Designing a nanobody against a bacterial dTTP/UTP pyrophosphatase

The surface this nanobody covers on bacterial dTTP/UTP pyrophosphatase consists of one face of a helix, the loop leading into it, and a neighbouring pair of strands joined by a turn. It mixes small hydrophobic side chains with charged ones. All structures and binding effects here come from calculation, and only experiments could confirm them.

Target sequence: MDSLNLVLASASPRRRQLLASLGLACEVAPTHIDETPLPGEDPADYARRLAAEKAVAGAARHPPGRLLLAADTVVALGREILGKPADEQDAARMLRRLSGRTHEVHTAVAARQDDSTAMRLATTEVTFRSLRDSEIEAYVGSGEPLDKAGAYGIQGVAAIFVTRLSGSYSGVVGLPLCETAELLREFGVEVPGLATGGDA

Starting nanobody sequence: DVQLVESGGGLVQPGGSLRLSCAASGDIFRVVIMGWYRQAPGKQRELVATIGPLGSTNYADSVKGRFTISRDNAKNTVYLQMNSLRPEDTAVYYCNALKLFPRDGIRYYWGQGTLVTVSS

In silico complex, binder last:
Amino acid sequence: MDSLNLVLASASPRRRQLLASLGLACEVAPTHIDETPLPGEDPADYARRLAAEKAVAGAARHPPGRLLLAADTVVALGREILGKPADEQDAARMLRRLSGRTHEVHTAVAARQDDSTAMRLATTEVTFRSLRDSEIEAYVGSGEPLDKAGAYGIQGVAAIFVTRLSGSYSGVVGLPLCETAELLREFGVEVPGLATGGDA
Amino acid sequence: DVQLVESGGGLVQPGGSLRLSCAASGDIFRVVIMGWYRQAPGKQRELVATIGPLGSTNYADSVKGRFTISRDNAKNTVYLQMNSLRPEDTAVYYCNALKLFPRDGIRYYWGQGTLVTVSS
Repeated sequence: MDSLNLVLASASPRRRQLLASLGLACEVAPTHIDETPLPGEDPADYARRLAAEKAVAGAARHPPGRLLLAADTVVALGREILGKPADEQDAARMLRRLSGRTHEVHTAVAARQDDSTAMRLATTEVTFRSLRDSEIEAYVGSGEPLDKAGAYGIQGVAAIFVTRLSGSYSGVVGLPLCETAELLREFGVEVPGLATGGDA
Repeated sequence: DVQLVESGGGLVQPGGSLRLSCAASGDIFRVVIMGWYRQAPGKQRELVATIGPLGSTNYADSVKGRFTISRDNAKNTVYLQMNSLRPEDTAVYYCNALKLFPRDGIRYYWGQGTLVTVSS
């Protein structure tokens, strides 16, 4: 019954599904924050700042004692942050930028209970093969890229673009499960069925 | 490192106003959230308000509509304007800053606290 104290401060169905895959029940209570990058902000710092801001915003809306979990996922090509595309033309532009290159996906996870906060960052390198214009147009026309940073989702059809992934697959999806499990353990939450009574 | 100095606390009658200030100094690079917390006698410290680097704010339900957090980036100072004060607002108010670190992730810095007493 103690796992019912967990609040996911995210609207992402993927993050909810990833937590559910660990057997962790949660209340879903999305937060709204200003996601504008700071001038010259490093992409990893941006992801970490947004995860922290979401966790703090969530804490403001809940009674003491709730464990808030928040995350933010950022697609970066070098120092350029690739957000959600504005339209199909922008999605195609982003995919051409990613074509034949390695980019980084940063997912930060913040956990907060009362005035205690902890964080993990998972950075994953994702390599795309060269993409033909026709397959970019077909993929964009599917609608799948339009609500996703970097104009792609790795769980869908875009999986066929990926030749190499180094890091956390679940981090690219939206919640790095290894790092998340470690973070939750700091607050006394164990993955059901794998609990060992602490570090004994 | 980061030093936070609060000022502006004091004794005020119910319905009155106070303005708290918190000046940040030291190594403030990557301080990303500042805010105010309060602790009444015998209670846990609780969030009052936060403000992000671009001015985005959050408030505890108990203070919404009465308190306003703001920042002056040129002075590295955060303010809490407290209006329509109630006896329940009596507490030590702490300024807080959240700073990002590469390896440790996050660290909070706390001010010394300033006492606000709301009493007739």

Residues are numbered sequentially along each chain, without an antibody numbering scheme. The target's helix runs through D45, R48, R49, A52, E53, V56, A57 and A60. Its loop carries D34, T36 and L38, and the strands and turn carry R112, D115, T117 and M119. Every edit is to the binder, and each variant is built on and compared with the incumbent, the best design so far.

1. What happens with P to W at position 53 and Y to L at position 59? In CDR2, P53 rests against the target's L38 and R49, while Y59 only grazes A60. Prediction: The variant is a poorer predicted binder and is dropped. W53 keeps L38 but loses R49, and L59 remains at the fringe. The large ring may fit less well than proline, but the two edits cannot be judged separately.

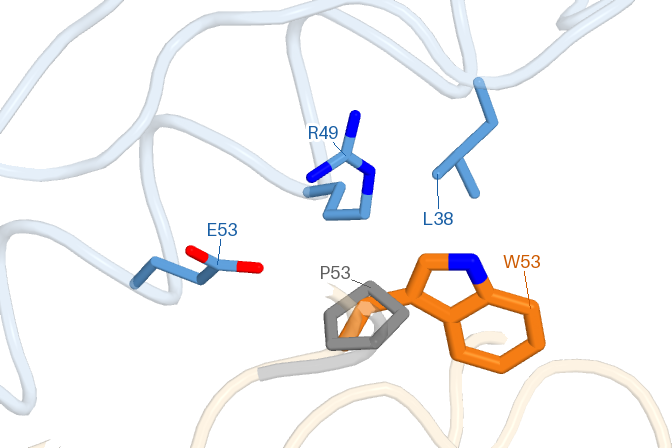
P to W at position 53 near the target's L38, R49 and E53, with the old side chain gray, the new one orange and target residues blue. The close-ups each come from a single predicted structure, whose polar contacts are dashed; the text goes by what most predictions agree on, which may be fewer bonds.

2. What does Y to F at position 59 do alone? The edit removes the hydroxyl from a CDR2 residue that hardly reaches the target's A60. Prediction: Modelled binding is about the same, and the incumbent stays. F59 is just as peripheral, which suggests that the hydroxyl contributes little.

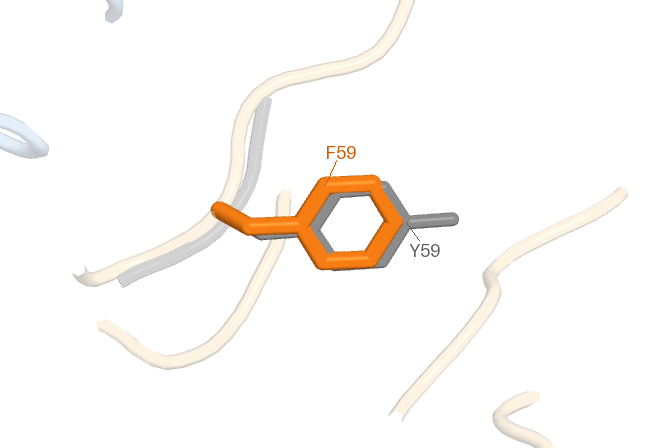
Y to F at position 59, with no target residue near enough to be drawn.

3. How does L to F at position 100 fare? This CDR3 leucine lies against the target's R48 and R49. Prediction: The edit is predicted to destabilize the complex severely and is discarded. No reliable bound arrangement emerges. Arginine stems offer a hydrophobic surface, and leucine may fit this one in a way that a larger, flat ring cannot.

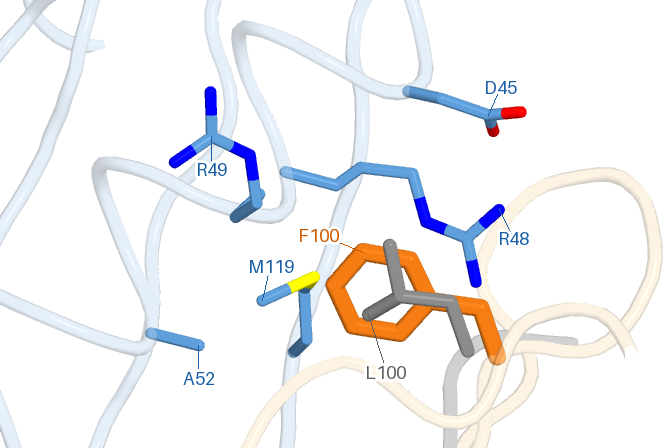
L to F at position 100, with the target's D45, R48, R49, A52 and M119.

4. What follows from L to F at position 54? In CDR2, L54 sits on T36 and L38 of the target's loop. Prediction: This is a far poorer predicted binder, so leucine stays. The variant cannot be placed on the target with confidence. Both side chains are hydrophobic, and the contacts do not explain the drop.

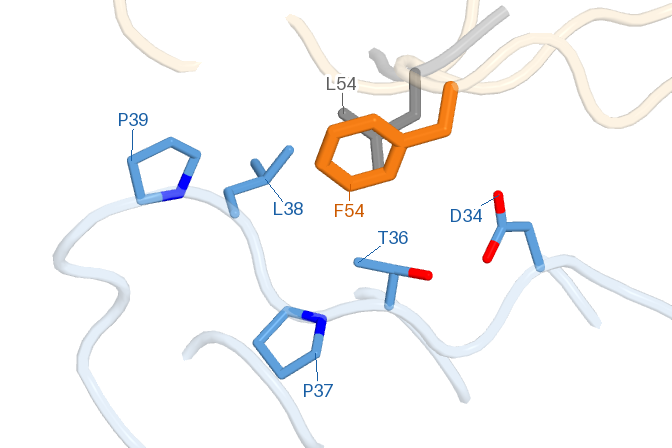
L to F at position 54, beside the target's D34, T36, P37, L38 and P39.

5. Does R to K at position 30 make a difference? In CDR1, R30 forms a salt bridge with the target's D45 but also lies near the like-charged R48. Prediction: Expected binding is essentially unchanged, and the edit is not kept. K30 preserves the salt bridge and is no longer close to R48. Easing that repulsion apparently matters little.

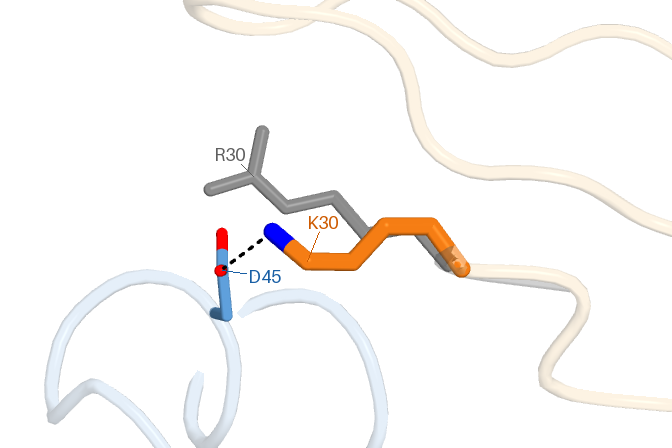
R to K at position 30, with the target's D45.

6. What is the effect of N to W at position 58? This CDR2 asparagine lies against A57 on the target's helix. Prediction: A large destabilization of the complex is predicted, and the incumbent stands. With no dependable model of the bound variant, the cause is uncertain, though tryptophan may be too bulky so close to the helix.

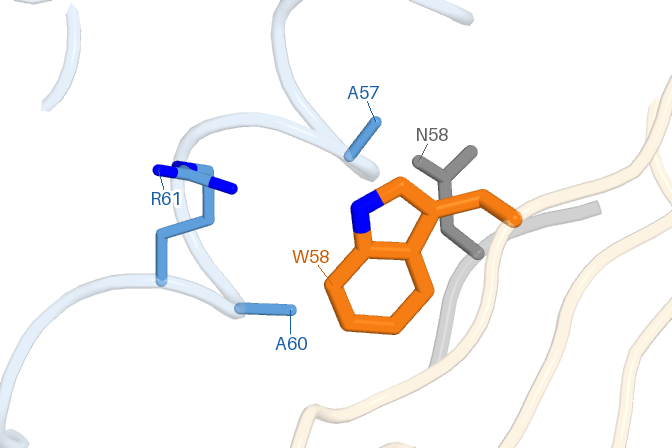
N to W at position 58, near the target's A57, A60 and R61.

7. How does the complex respond to I to H at position 33? From CDR1, I33 covers the target's A52, E53 and V56. Prediction: The variant is a much poorer predicted binder and is set aside. Its position on the target becomes uncertain. A polar ring is probably a poor partner for the hydrophobic patch formed by A52 and V56.

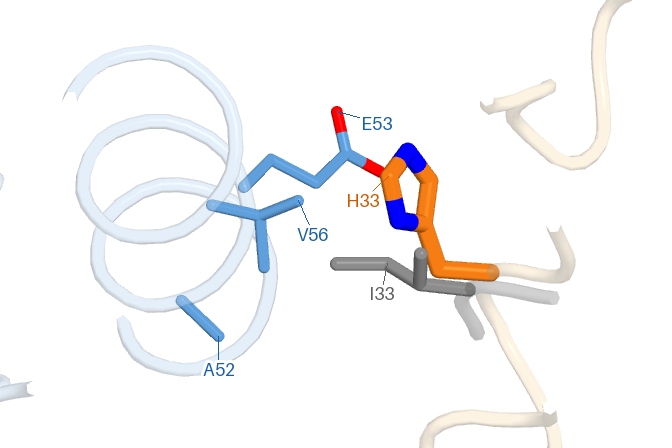
I to H at position 33, facing the target's A52, E53 and V56.

8. What comes of R to G at position 103? This CDR3 arginine has no lasting contact with the target. Prediction: The edit is predicted to stabilize the complex, and the variant becomes the incumbent. The backbone of G103 forms a hydrogen bond with the target's R48. Elsewhere, the binder's Y108 gains contact with D115 and loses its hydrogen bond to T117. Glycine may let the loop bend toward R48, and removing a positive charge may ease that approach.

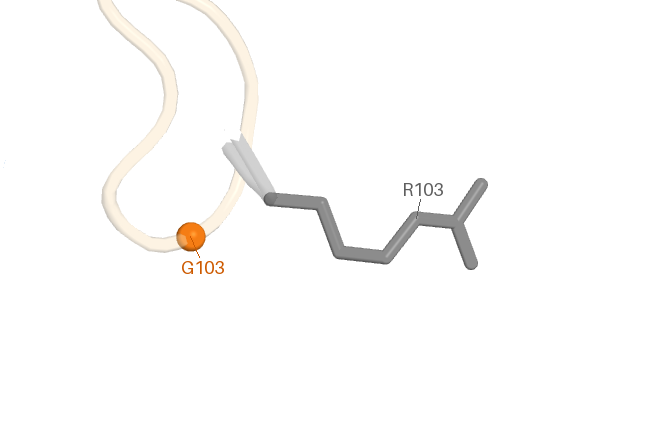
R to G at position 103, with no target residue within drawing range.

9. What does N to D at position 58 bring? The edit puts a negative charge, with little change in size, where the binder touches the target's A57. Prediction: Strong destabilization of the complex is predicted, so asparagine stays. Yet D58 touches A57 and A60 and forms a salt bridge with R61. The binder's L54 and S56 also gain contacts with D34, while Y108 loses D115. These contacts do not account for the result, although partly burying a charge against alanines could be costly.

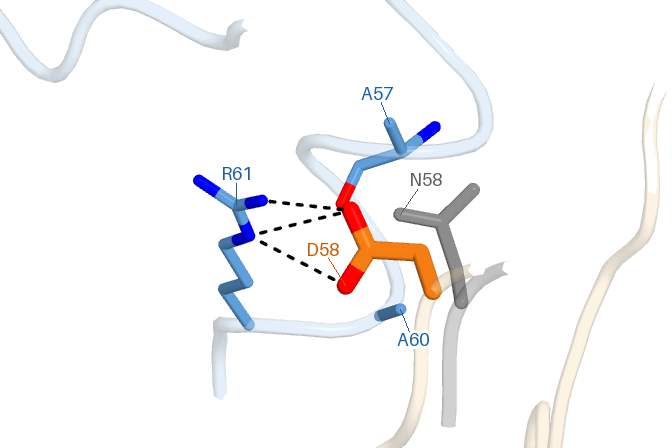
N to D at position 58, with the target's A57, A60 and R61.

10. How do R to L at position 30 and P to R at position 53 act together? R30 pairs with the target's D45 and sits near R48, while P53 in this incumbent touches L38. Prediction: The variant is a better predicted binder and takes over with both edits. L30 only brushes D45, so the salt bridge and the nearby repulsion are both gone. R53 lies against L38, presumably through its flexible stem. The binder's L98 gains contact with T117, and Y108 regains its hydrogen bond there. Neither edit can be credited alone, but the D45 salt bridge appears dispensable.

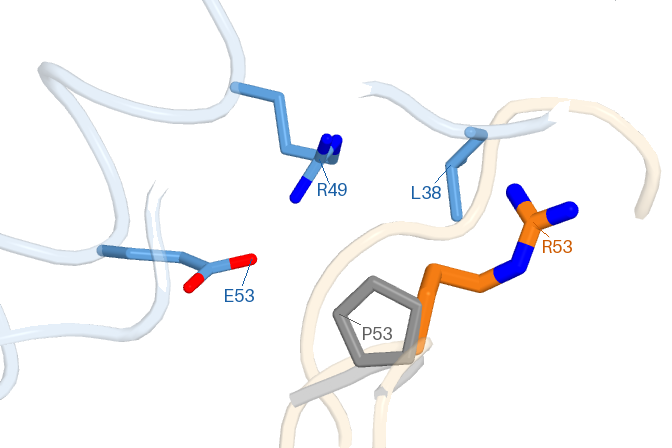
P to R at position 53, near the target's L38, R49 and E53.

11. What results from T to M at position 50 with Y to F at position 59? In CDR2, T50 sits against the target's V56, and Y59 skims A60. Prediction: The pair is predicted to destabilize the complex greatly and is not kept. No trustworthy bound structure is obtained. Since F59 alone was neutral on an earlier incumbent, suspicion falls on methionine, which may be too long for the space beside V56.

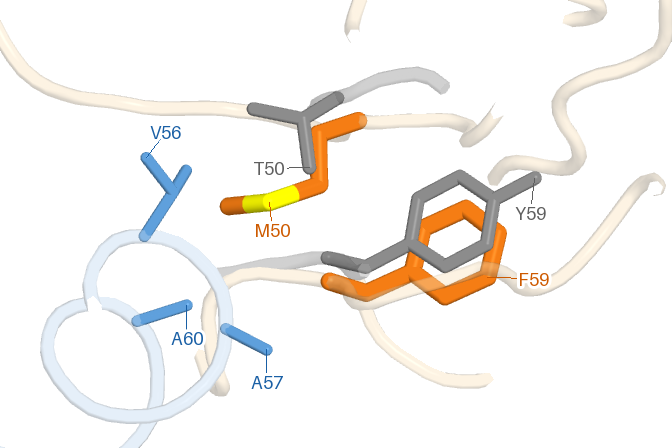
T to M at position 50 and Y to F at position 59, with the target's V56, A57 and A60.

12. How does N to D at position 58 behave on the present incumbent? N58 still rests on the target's A57. Prediction: Once more the variant is a far poorer predicted binder and is dropped. This time there is no reliable placement on the target. Large losses in both settings suggest that the charge itself is unwelcome.

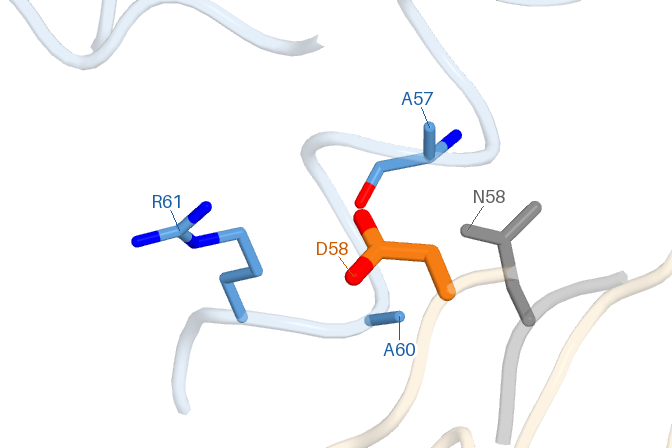
N to D at position 58 on the later incumbent, with the target's A57, A60 and R61.

13. What happens with Y to D at position 108? This CDR3 tyrosine hydrogen-bonds to the target's R112 and T117 and lies against S116 and T117. Prediction: The edit is predicted to stabilize the complex greatly, giving a new incumbent. D108 forms a salt bridge with R112 and keeps a hydrogen bond to T117. Pairing opposite charges, with a second polar partner alongside, likely outweighs the lost ring packing.

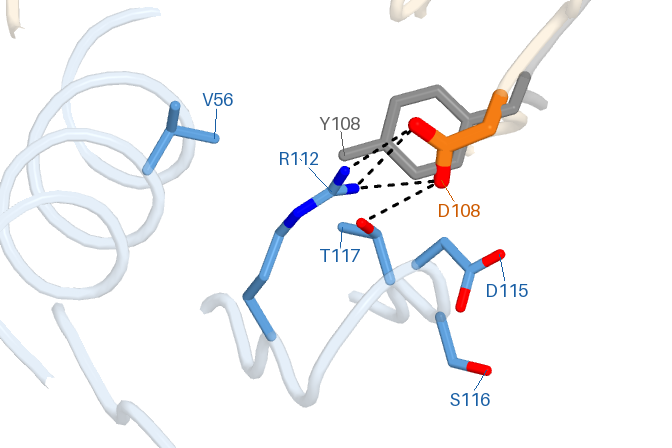
Y to D at position 108, with the target's V56, R112, D115, S116 and T117.

14. What is the joint effect of I to L at position 33 and S to G at position 56? I33 covers the target's A52, E53 and V56, and the binder's S56, in CDR2, just reaches D34. Prediction: Computed binding holds roughly level, and the incumbent remains. L33 keeps E53 and V56 but loses A52, while G56 has no persistent contact. Another aliphatic side chain seems able to serve at position 33.

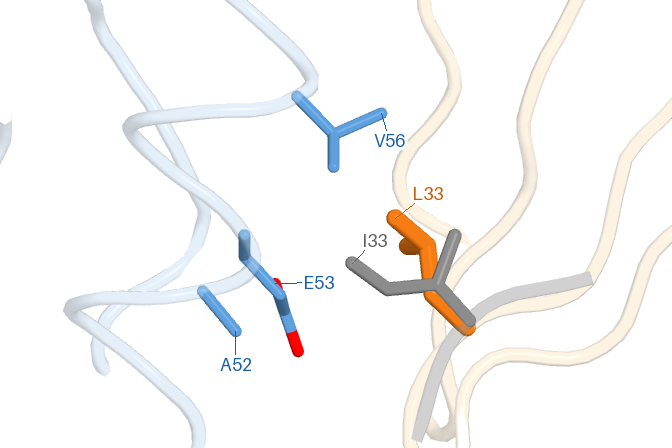
I to L at position 33, facing the target's A52, E53 and V56.

15. What about I to V at position 33 with L to W at position 54? I33 lies on the target's A52, E53 and V56, and L54 now touches D34, T36 and L38. Prediction: The variant is about equal as a predicted binder, so neither edit is kept. V33 loses A52. W54 retains the loop contacts, adds P39 and hydrogen-bonds to the backbone of T36, while the binder's S56 bonds to the backbone of D34. Gains and losses may cancel. Because tryptophan is accommodated here, bulk alone is unlikely to explain the earlier result with phenylalanine.

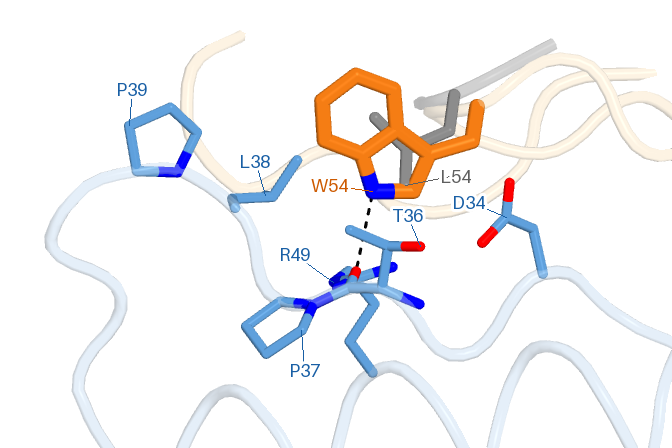
L to W at position 54, beside the target's D34, T36, P37, L38, P39 and R49.

The best design overall is variant 13, which carries L30, R53, G103 and D108. It is a far better predicted binder than the starting nanobody, and its interface is modelled with confidence.

Final nanobody sequence: DVQLVESGGGLVQPGGSLRLSCAASGDIFLVVIMGWYRQAPGKQRELVATIGRLGSTNYADSVKGRFTISRDNAKNTVYLQMNSLRPEDTAVYYCNALKLFPGDGIRDYWGQGTLVTVSS

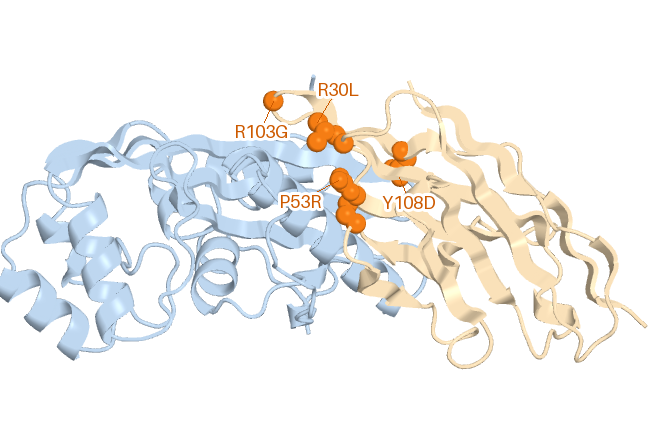
The whole final complex, with the target pale blue, the binder pale orange and side chains that differ from the start shown as orange spheres.

What does this target want from a binder? At the strands and turn, the predictions favor complementary charges: binder D108 pairs with the target's R112 and bonds to T117, supported by the framework's Y37 on R112 and R45 on D115. The binder's L98, I106 and W110 add packing here. At the target's R48, they favor hydrogen bonds from the CDR3 backbone at positions 101, 103 and 105, with glycine at 103 and leucine alongside at 100.

Along the helix, the predictions favor modest, uncharged binder side chains: an aliphatic one at 33, threonine at 50 and asparagine at 58. On the target's L38 loop, leucine at 54 serves, tryptophan there is tolerated together with V33, and arginine at 53 is favored in combination with L30. Binder position 59 seems to matter little.

The predictions argue against F100, F54, H33, W58 and D58 in the binder, and less certainly against M50 and W53. They also show that a new salt bridge or a broader contact need not improve expected binding.